Engineer: How does a small helical binder hold on to a surface where several arginines lie beside a histidine, polar side chains and a little exposed hydrocarbon? That is the site on this surface antigen domain-containing protein from Gammaproteobacteria.

The target sequence: MKKSFLLLSLFSLVSCSSQYQKPAQIKSQPESMVIHTNHEKGVASIISNEALESFNTKYAKASKNKAFAQSLSGAWNWRSNRTSIEHAKTSALIACQRHNKKSEYIYPCKIIHINDAWVD

The starting minibinder: DDSEDSRAETAEELAQILEDAQEVFKRLEEAYERRRASGSSSADDDAEIARLISFLVDLFEEYMLILRRLAAQ

Predicted starting complex, target first:
């Protein structure tokens, strides 16, 4: 078992991440998601009864920043109490994708709710 | 009563952070393996590695905040 060495390797990997092209193309502004699209949203957009129950009984009560993700495949998840909206969104997407591995290409996980607002 | 709910929420938060970190490590291992096996790197693979490392740093920061909260109990 190389527990100590793995810890050092993790720090090295973080340092190697300094080489990156800023993906500024993902600068979304979700804080003012107004209903402009006349698109169906709200609880009716939630993919399953299990997702709806979790939304109503846990996610709704959870601390900000929080985001809820789902896929047309039926995969879903959410994360809460994150330090930023972007972190909450990324966390929720990764959590949803964990159970969407074979379907993500066809039915990608998408954010449908952030903090107090539905996402078009 | 509130302290029991707070402990349960904190434990769930920790479990979620660890689950997410495990998935990120898995994706990192797969991305590095693709790069090593191909003998060259693509812009897509490099961008994904950078994004995953940045997210892992964010997860570590939140993990430390949770540990700090637990140590204060």
């Amino acid at each position: 078992m190389k527990k100590s060495f793995l810890l050092l390797s993790l720090f090295s990997l973080v340092s190697c991440s300094s080489q990156y092209q800023k993906p500024a193309q993902i600068k979304s502004q979700p804080e003012s998601m107004v209903i402009h699209t006349n698109h169906e949203k709200g609880v009716a957009s939630i993919i399953s009864n299990e997702a709806l129950e979790s939304f109503n009984t846990k996610y709704a009560k959870a601390s900000k920043n929080k985001a809820f993700a789902q896929s047309l495949s039926g995969a879903w998840n959410w994360r809460s109490n994150r330090t930023s909206i972007e972190h909450a969104k990324t966390s929720a997407l990764i959590a949803c994708q964990r159970h969407n591995k074979k379907s993500e290409y066809i039915y990608p996980c998408k954010i449908i709710h952030i903090n107090d607002a539905w996402v078009d | 009563d509130d302290s029991e709910d707070s402990r349960a929420e904190t434990a769930e938060e920790l479990a979620q952070i660890l689950e997410d970190a495990q998935e990120v490590f898995k994706r990192l291992e797969e991305a590095y393996e693709r790069r090593r096996a191909s003998g060259s790197s693509s812009a897509d693979d490099d961008a994904e590695i950078a994004r995953l490392i940045s997210f892992l740093v964010d997860l570590f920061e939140e993990y430390m905040l949770i540990l700090r909260r637990l140590a204060a109990q």

Analyst: It has to balance charge pairing against fit. The binder's first helix faces target Arg79, Arg82 and Arg98, while its second lies against target Thr83 and the helix carrying His87. All structures and binding effects here are predicted by computation, not measured.

Engineer: Binder Asp58 rests against target His87. What does glycine in its place do?

Analyst: The substitution is predicted to be advantageous, and this mutant becomes the parent, the design to beat. Gly58 hardly reaches His87, and the binder settles a little differently. Removing the side chain may relieve crowding there.

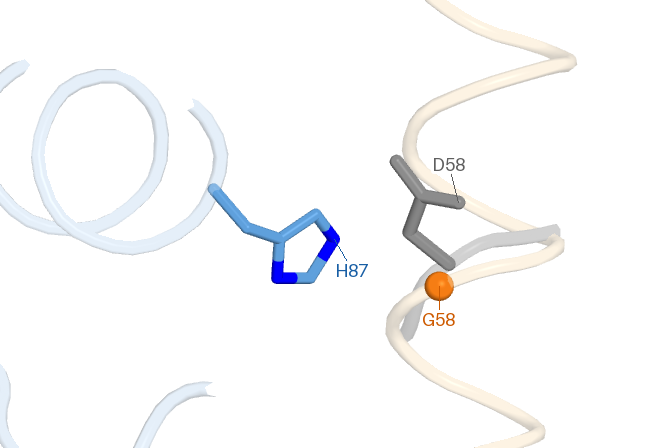
Glycine in place of Asp58 near target His87, with the old side chain gray, the new residue orange and the target blue. Here and below, any dashes link polar atoms that lie close in one sampled model; a bond that most other predictions lack is treated as absent in the text.

Engineer: Next is valine in place of Ile17, which grazes target Arg82, with isoleucine in place of Glu62, which pairs with Arg82 and hydrogen-bonds to Thr83 and His87.

Analyst: Predicted binding is far weaker. The binder docks differently, with both new residues against His87. Isoleucine cannot make the carboxylate's polar bonds, a likely cause, though the valine may contribute.

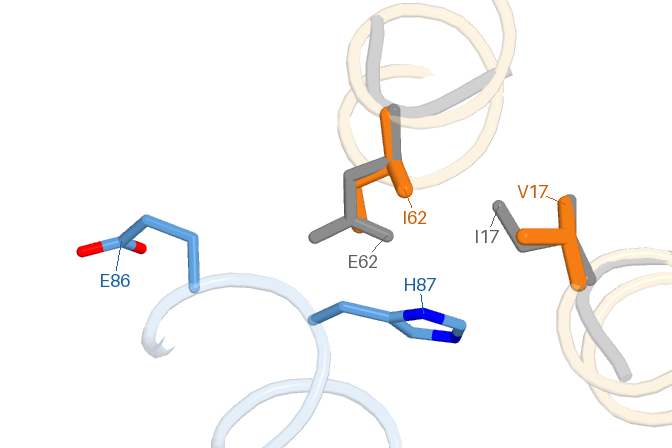
Ile62 and Val17 with target Glu86 and His87, the old binder overlaid on the new pose.

Engineer: What about tryptophan in place of Phe55, which lies across target His87, Thr90, Ser91 and Ile94, and serine in place of Leu65, which brushes Thr83?

Analyst: That scores far below the parent. Trp55 hydrogen-bonds to His87 and Ser91 but leaves Thr90, Ser65 has no lasting contact, and binder Glu62 loses a hydrogen bond to Thr83. The larger ring may push the helix out of position.

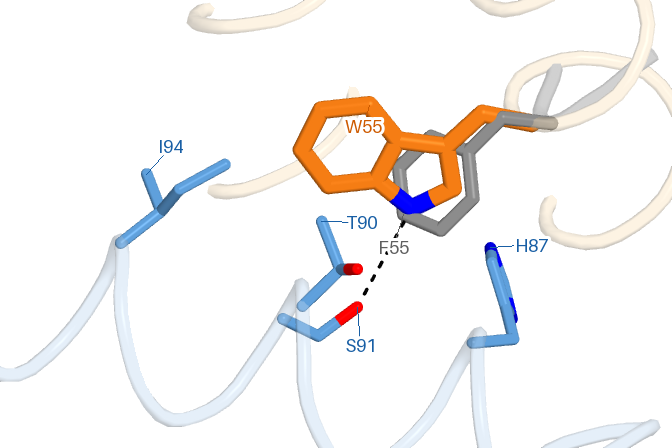
Tryptophan in place of Phe55 by target His87, Thr90, Ser91 and Ile94, with the old binder overlaid.

Engineer: And aspartate alone in place of Glu62, the partner of target Arg82, Thr83 and His87?

Analyst: It is predicted to be tolerated, with no clear gain, so the parent stays. Asp62 gives up His87 but keeps the Arg82 salt bridge and the Thr83 hydrogen bonds, while binder Ile66 reaches Asn81. A shorter acid seems sufficient.

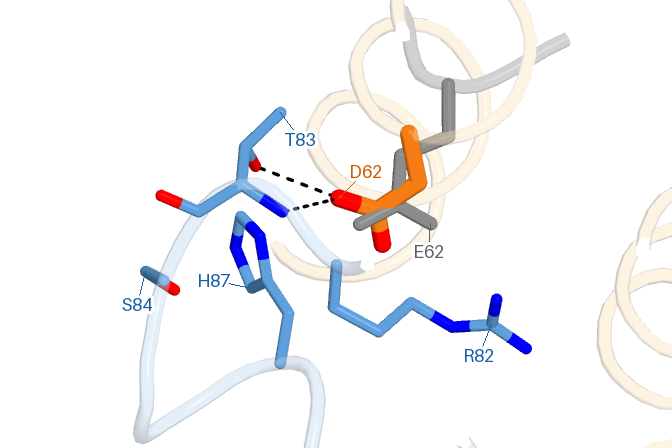
Aspartate in place of Glu62 among target Arg82, Thr83, Ser84 and His87.

Engineer: Suppose we have aspartate in place of Gln16, which leans on target Arg79, and threonine in place of Arg69, which skims Asn81.

Analyst: The pair comes out ahead in the prediction and is carried forward. Asp16 adds a salt bridge to Arg79, while Thr69 makes no regular contact. Both substitutions make the binder more negative, which plausibly suits an arginine-rich site, but their shares cannot be separated.

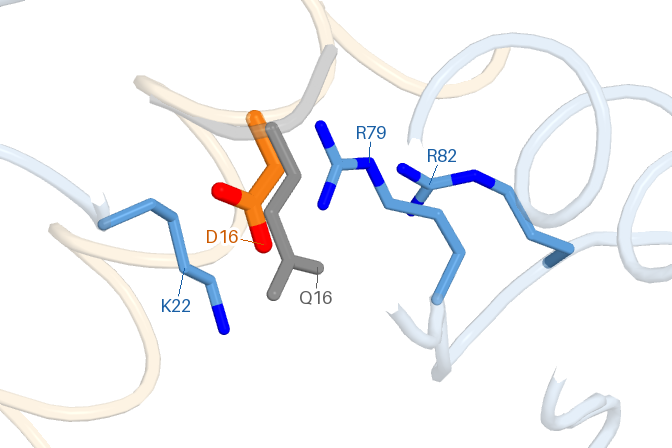
Aspartate in place of Gln16 with target Lys22, Arg79 and Arg82, the old binder overlaid.

Engineer: Now take proline in place of Ala43, away from the interface, aspartate in place of Glu62 at target Arg82, Thr83 and His87, and serine in place of Leu65 beside Thr83.

Analyst: This is a predicted gain, and all three enter the parent. Asp62 holds Arg82 and Thr83, and binder Ile66 meets Asn81. Pro43 stays clear of the target and Ser65 only grazes Thr83. Since Asp62 alone was neutral earlier, the contacts do not readily explain the gain.

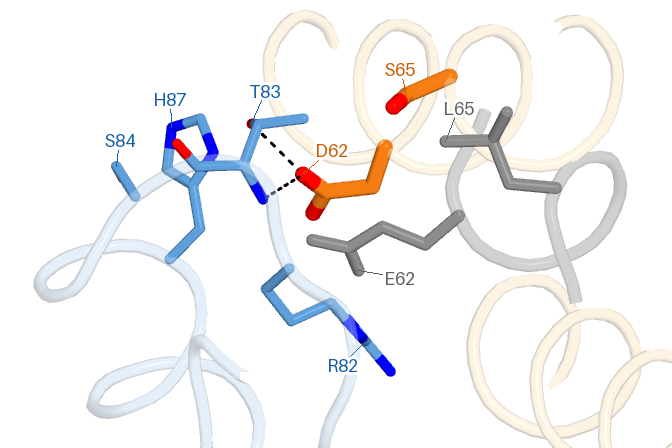
Asp62 and Ser65 near target Arg82, Thr83, Ser84 and His87.

Engineer: Binder Glu13 hydrogen-bonds to target Asn81, and Ile53 has no regular partner. How do histidine in place of Glu13 and tryptophan in place of Ile53 fare?

Analyst: They bring a large predicted loss. His13 only brushes Ser80 and Asn81, and binder Ile66 leaves Asn81. Trp53 finds Leu7 near the target's amino terminus, a new hydrophobic contact that may draw the binder off its seat.

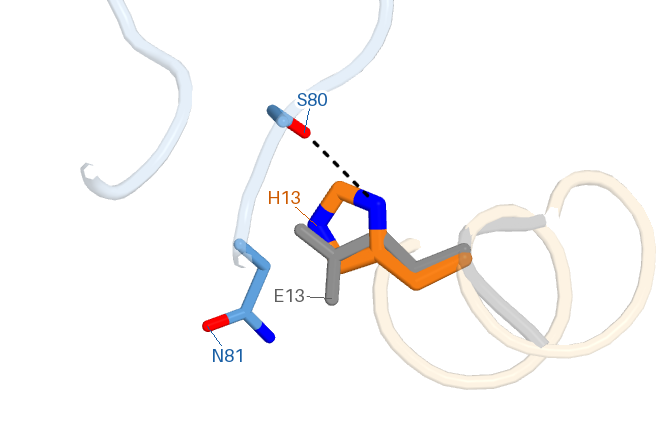
Histidine in place of Glu13 near target Ser80 and Asn81, with the old binder overlaid.

Engineer: What of serine in place of Glu13, at target Asn81, together with tyrosine in place of Asp62, at Arg82 and Thr83?

Analyst: The mutant falls far behind in the prediction. Ser13 scarcely reaches Asn81. Tyr62 hydrogen-bonds to Arg82 and the Asn81 backbone, but the salt bridge is gone and the first helix loses contacts with all three arginines. A bulky, neutral ring probably substitutes poorly for the acid.

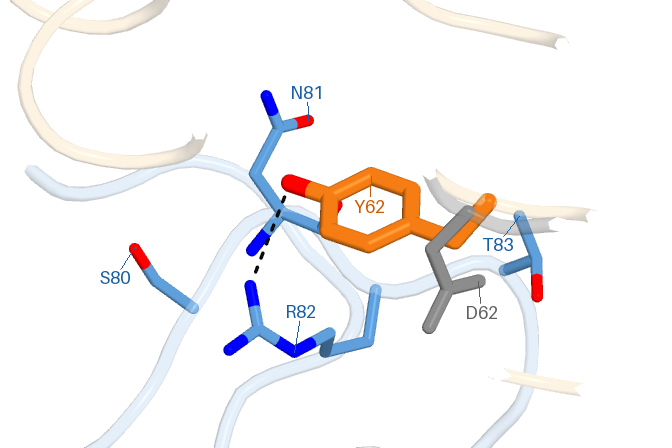
Tyrosine in place of Asp62 by target Ser80, Asn81, Arg82 and Thr83, with the old binder overlaid.

Engineer: Consider threonine in place of Gln22, which is free of the target, aspartate in place of Glu23, which meets Ile94 and pairs with Arg98, and valine in place of Arg27, which hydrogen-bonds to Gln97.

Analyst: Predicted binding is weaker. Thr22 remains free. Asp23 keeps the salt bridge but loses Ile94, and Val27 trades Gln97 for target Leu7, Leu8 and Phe11. The shorter side chains may fail to reach their former partners.

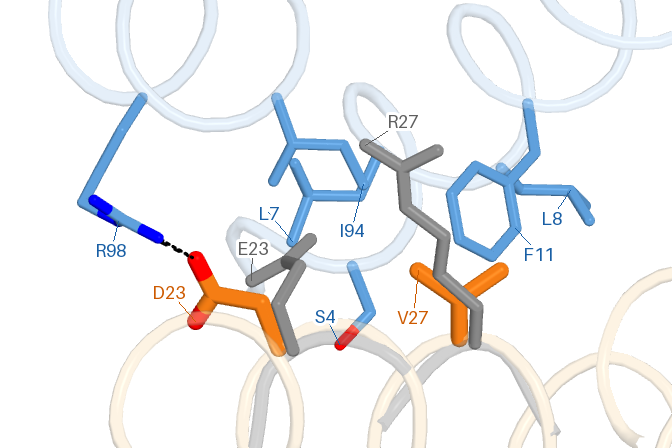
Asp23 and Val27 with target Leu7, Leu8, Phe11, Ile94 and Arg98, the old binder overlaid.

Engineer: How about glutamate in place of the unengaged Gln22, and lysine in place of Gly58, at the edge of target His87?

Analyst: That scores below the parent. Glu22 gains a salt bridge to Arg98, but binder Lys26 now lies near that same positive charge. Lys58 presses on His87, and Ile66 loses Asn81. Renewed crowding at position 58 would fit the earlier benefit of glycine.

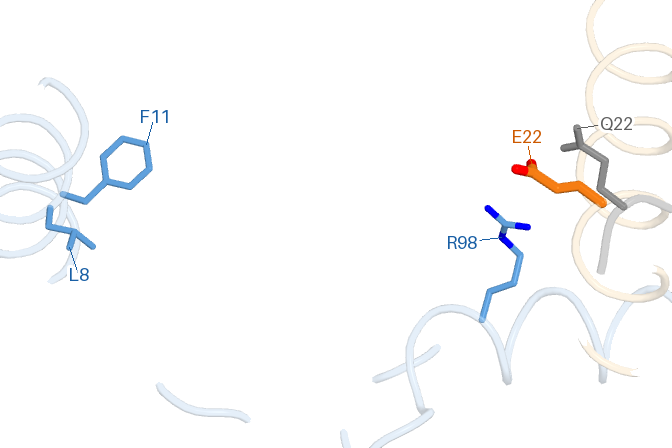
Glutamate in place of Gln22 with target Leu8, Phe11 and Arg98.

Engineer: And arginine in place of both Glu13, the partner of target Asn81, and Leu18, which has no steady partner?

Analyst: The prediction is essentially unchanged, and the parent is kept. Arg13 lies against Trp78 and Asn81, Arg18 stays out of contact, and binder Asp62 gains a hydrogen bond to His87. Position 13 apparently need not be acidic; length may matter more.

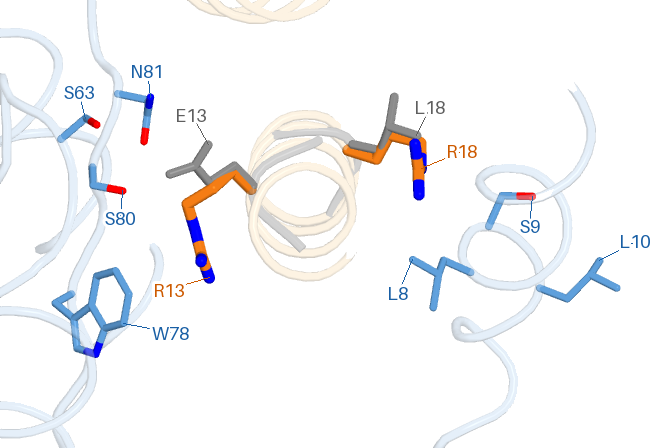
Arg13 and Arg18 with target residues including Trp78, Ser80 and Asn81.

Engineer: What happens with lysine in place of Arg27, bonded to target Gln97, and serine in place of Asp62, bonded to Arg82 and Thr83?

Analyst: The combination is predicted to be damaging. Lys27 loses Gln97 and just grazes Ile94. Ser62 keeps the hydrogen bond to Thr83's backbone but cannot form a salt bridge. Either loss could be responsible.

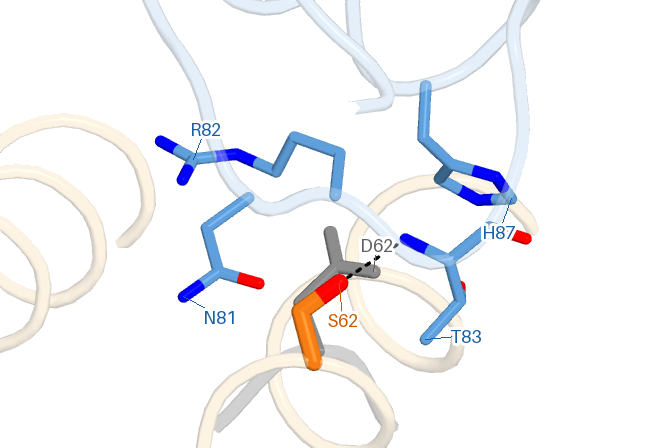
Serine in place of Asp62 among target Asn81, Arg82, Thr83 and His87.

Engineer: Take glutamine in place of Asp16, paired with target Arg79, tryptophan in place of Ile17, against Arg82, and leucine in place of Phe55, on the His87 helix.

Analyst: Predicted binding drops sharply. Gln16 touches Arg79 without charge pairing, Trp17 makes little contact with Arg82, and Leu55 misses Ser91. Three contacts thin out together, so no one substitution can take the blame.

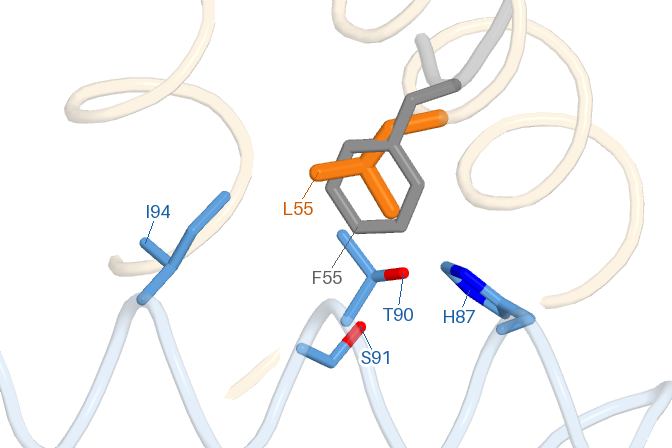
Leucine in place of Phe55 by target His87, Thr90, Ser91 and Ile94.

Engineer: What about tryptophan in place of Asp16, with serine in place of both Glu19 and Arg27? The old residues engage target Arg79, Arg79 plus Arg98, and Gln97, respectively.

Analyst: This mutant scores far below the parent. Trp16 rests on Arg79, but neither serine holds a contact. Binder Asp20 picks up Arg98, which seemingly cannot make up for the lost polar bonds.

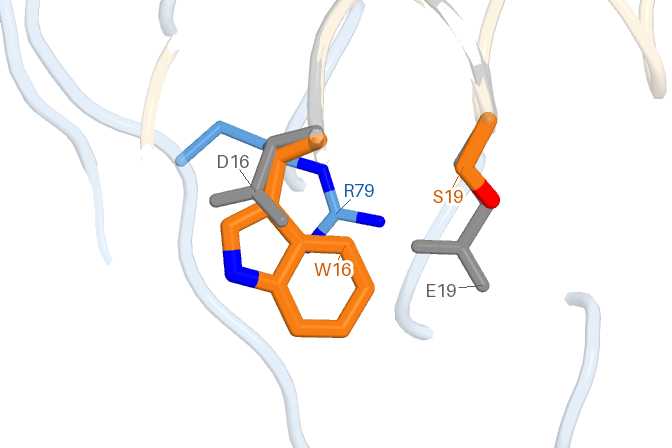
Trp16 and Ser19 near target Arg79, with the old binder overlaid.

Engineer: Then serine in place of Ala15, which is off the target, and glutamine in place of Glu19, which bridges Arg79 and Arg98?

Analyst: They are predicted to be tolerated, without displacing the parent. Ser15 makes no steady contact, and Gln19 hydrogen-bonds to Arg98. An amide may suffice here while the binder's Asp16 and Asp20 remain available to Arg79.

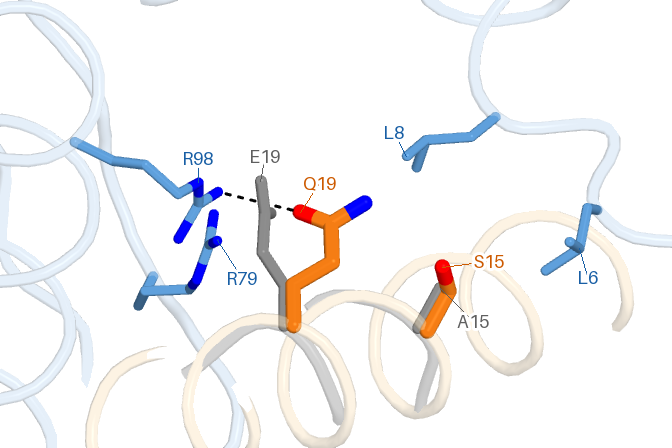
Gln19 and Ser15 with target Leu6, Leu8, Arg79 and Arg98, the old binder overlaid.

Engineer: Binder Asp20 pairs with target Arg79 and Arg82, and Phe55 covers the patch from His87 to Ile94. What do asparagine in place of Asp20 and leucine in place of Phe55 give?

Analyst: A large predicted loss. The binder cannot be placed reliably, so no new contacts can be described. Removing a doubly paired charge and shrinking the ring may loosen both helices at once.

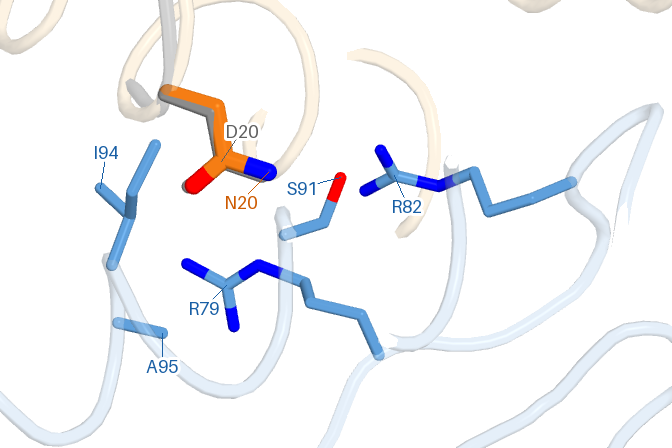
Asparagine in place of Asp20, overlaid on the earlier pose, with target Arg79, Arg82, Ser91, Ile94 and Ala95.

Engineer: And aspartate in place of Glu61, which lightly touches target Thr83 and His87?

Analyst: It scores level with the parent, which stays. Asp61 still skims Thr83, suggesting a peripheral position. Binder Glu23 loses its salt bridge to Arg98 at no evident cost.

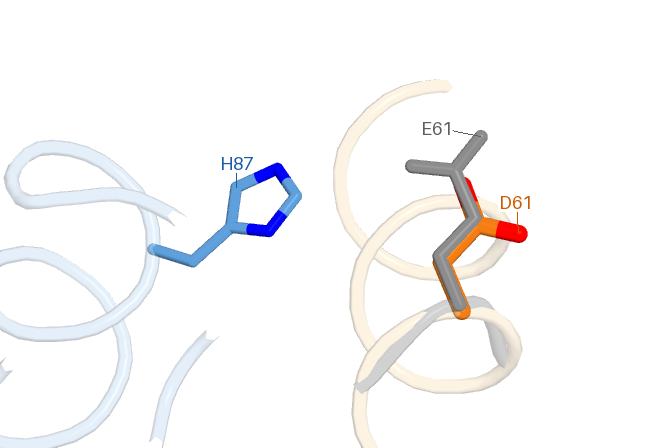
Aspartate in place of Glu61 near target His87.

Engineer: What about tyrosine in place of both Glu23, at target Ile94 and Arg98, and Arg27, at Gln97?

Analyst: The mutant comes out behind in the prediction. Tyr23 lies against Arg98 only, while Tyr27 grazes Ile94 and loses Gln97. The rings seem to add too little packing to replace what the flexible, charged side chains supplied.

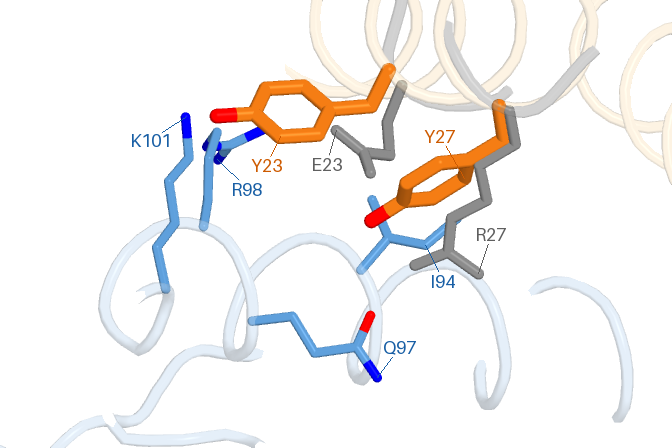
Tyr23 and Tyr27 with target Ile94, Gln97, Arg98 and Lys101, the old binder overlaid.

Engineer: Neither Thr10 nor Thr69 of the binder has a lasting target contact. What follows from leucine in place of Thr10 and glutamine in place of Thr69?

Analyst: Predicted binding is stronger, and both are kept. Gln69 hydrogen-bonds to target Asn81, and Leu10 brushes the same residue. The longer amide's reach is a plausible reason, although both substitutions may also favor helix formation.

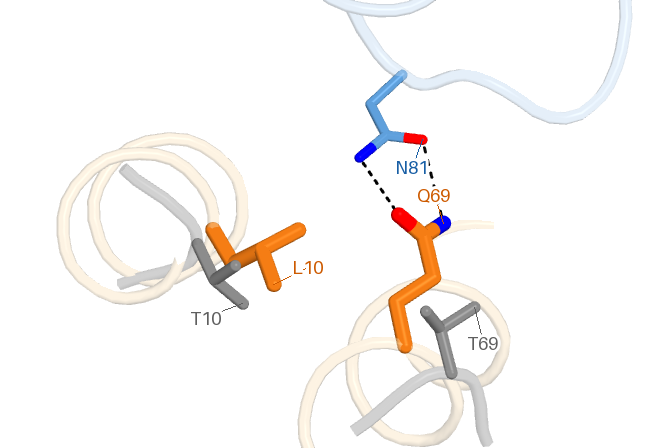
Gln69 and Leu10 near target Asn81.

Engineer: Which design is best overall?

Analyst: That last mutant, which scores far above the start and has a confidently predicted interface. It carries Leu10, Asp16, Pro43, Gly58, Asp62, Ser65 and Gln69.

Its sequence: DDSEDSRAELAEELADILEDAQEVFKRLEEAYERRRASGSSSPDDDAEIARLISFLVGLFEDYMSILRQLAAQ

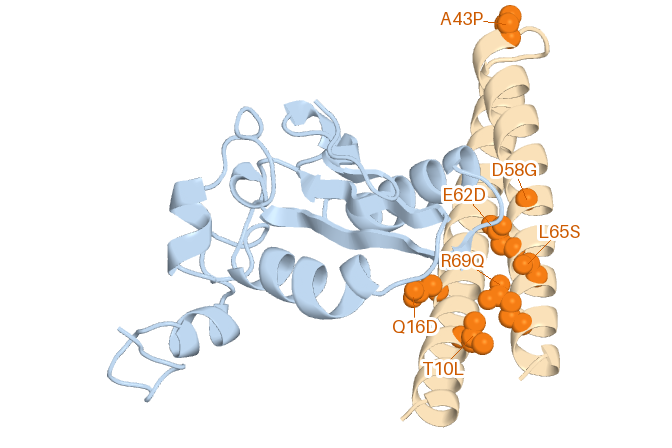
The final complex, with the target pale blue, the binder pale orange and side chains that differ from the start as orange spheres.

Engineer: So what does this target want from a binder?

Analyst: The predictions favor acids at binder positions 16 and 20, facing target Arg79 and Arg82, and at 62, where either carboxylate can hydrogen-bond to Thr83. They favor Phe55 across the His87 helix, glycine at 58, Ile17 against Arg82, Glu23 against Ile94 and Arg98, and Arg27 reaching Gln97. Around target Asn81, they favor long polar side chains at 13 and 69, alongside Ile66. Position 19 accepts an acid or an amide.

They argue against removing the central acids, resizing Phe55, replacing Arg27, or seeking hydrophobic contacts near the target's amino terminus. Those warnings come from combined substitutions, so each is an inference.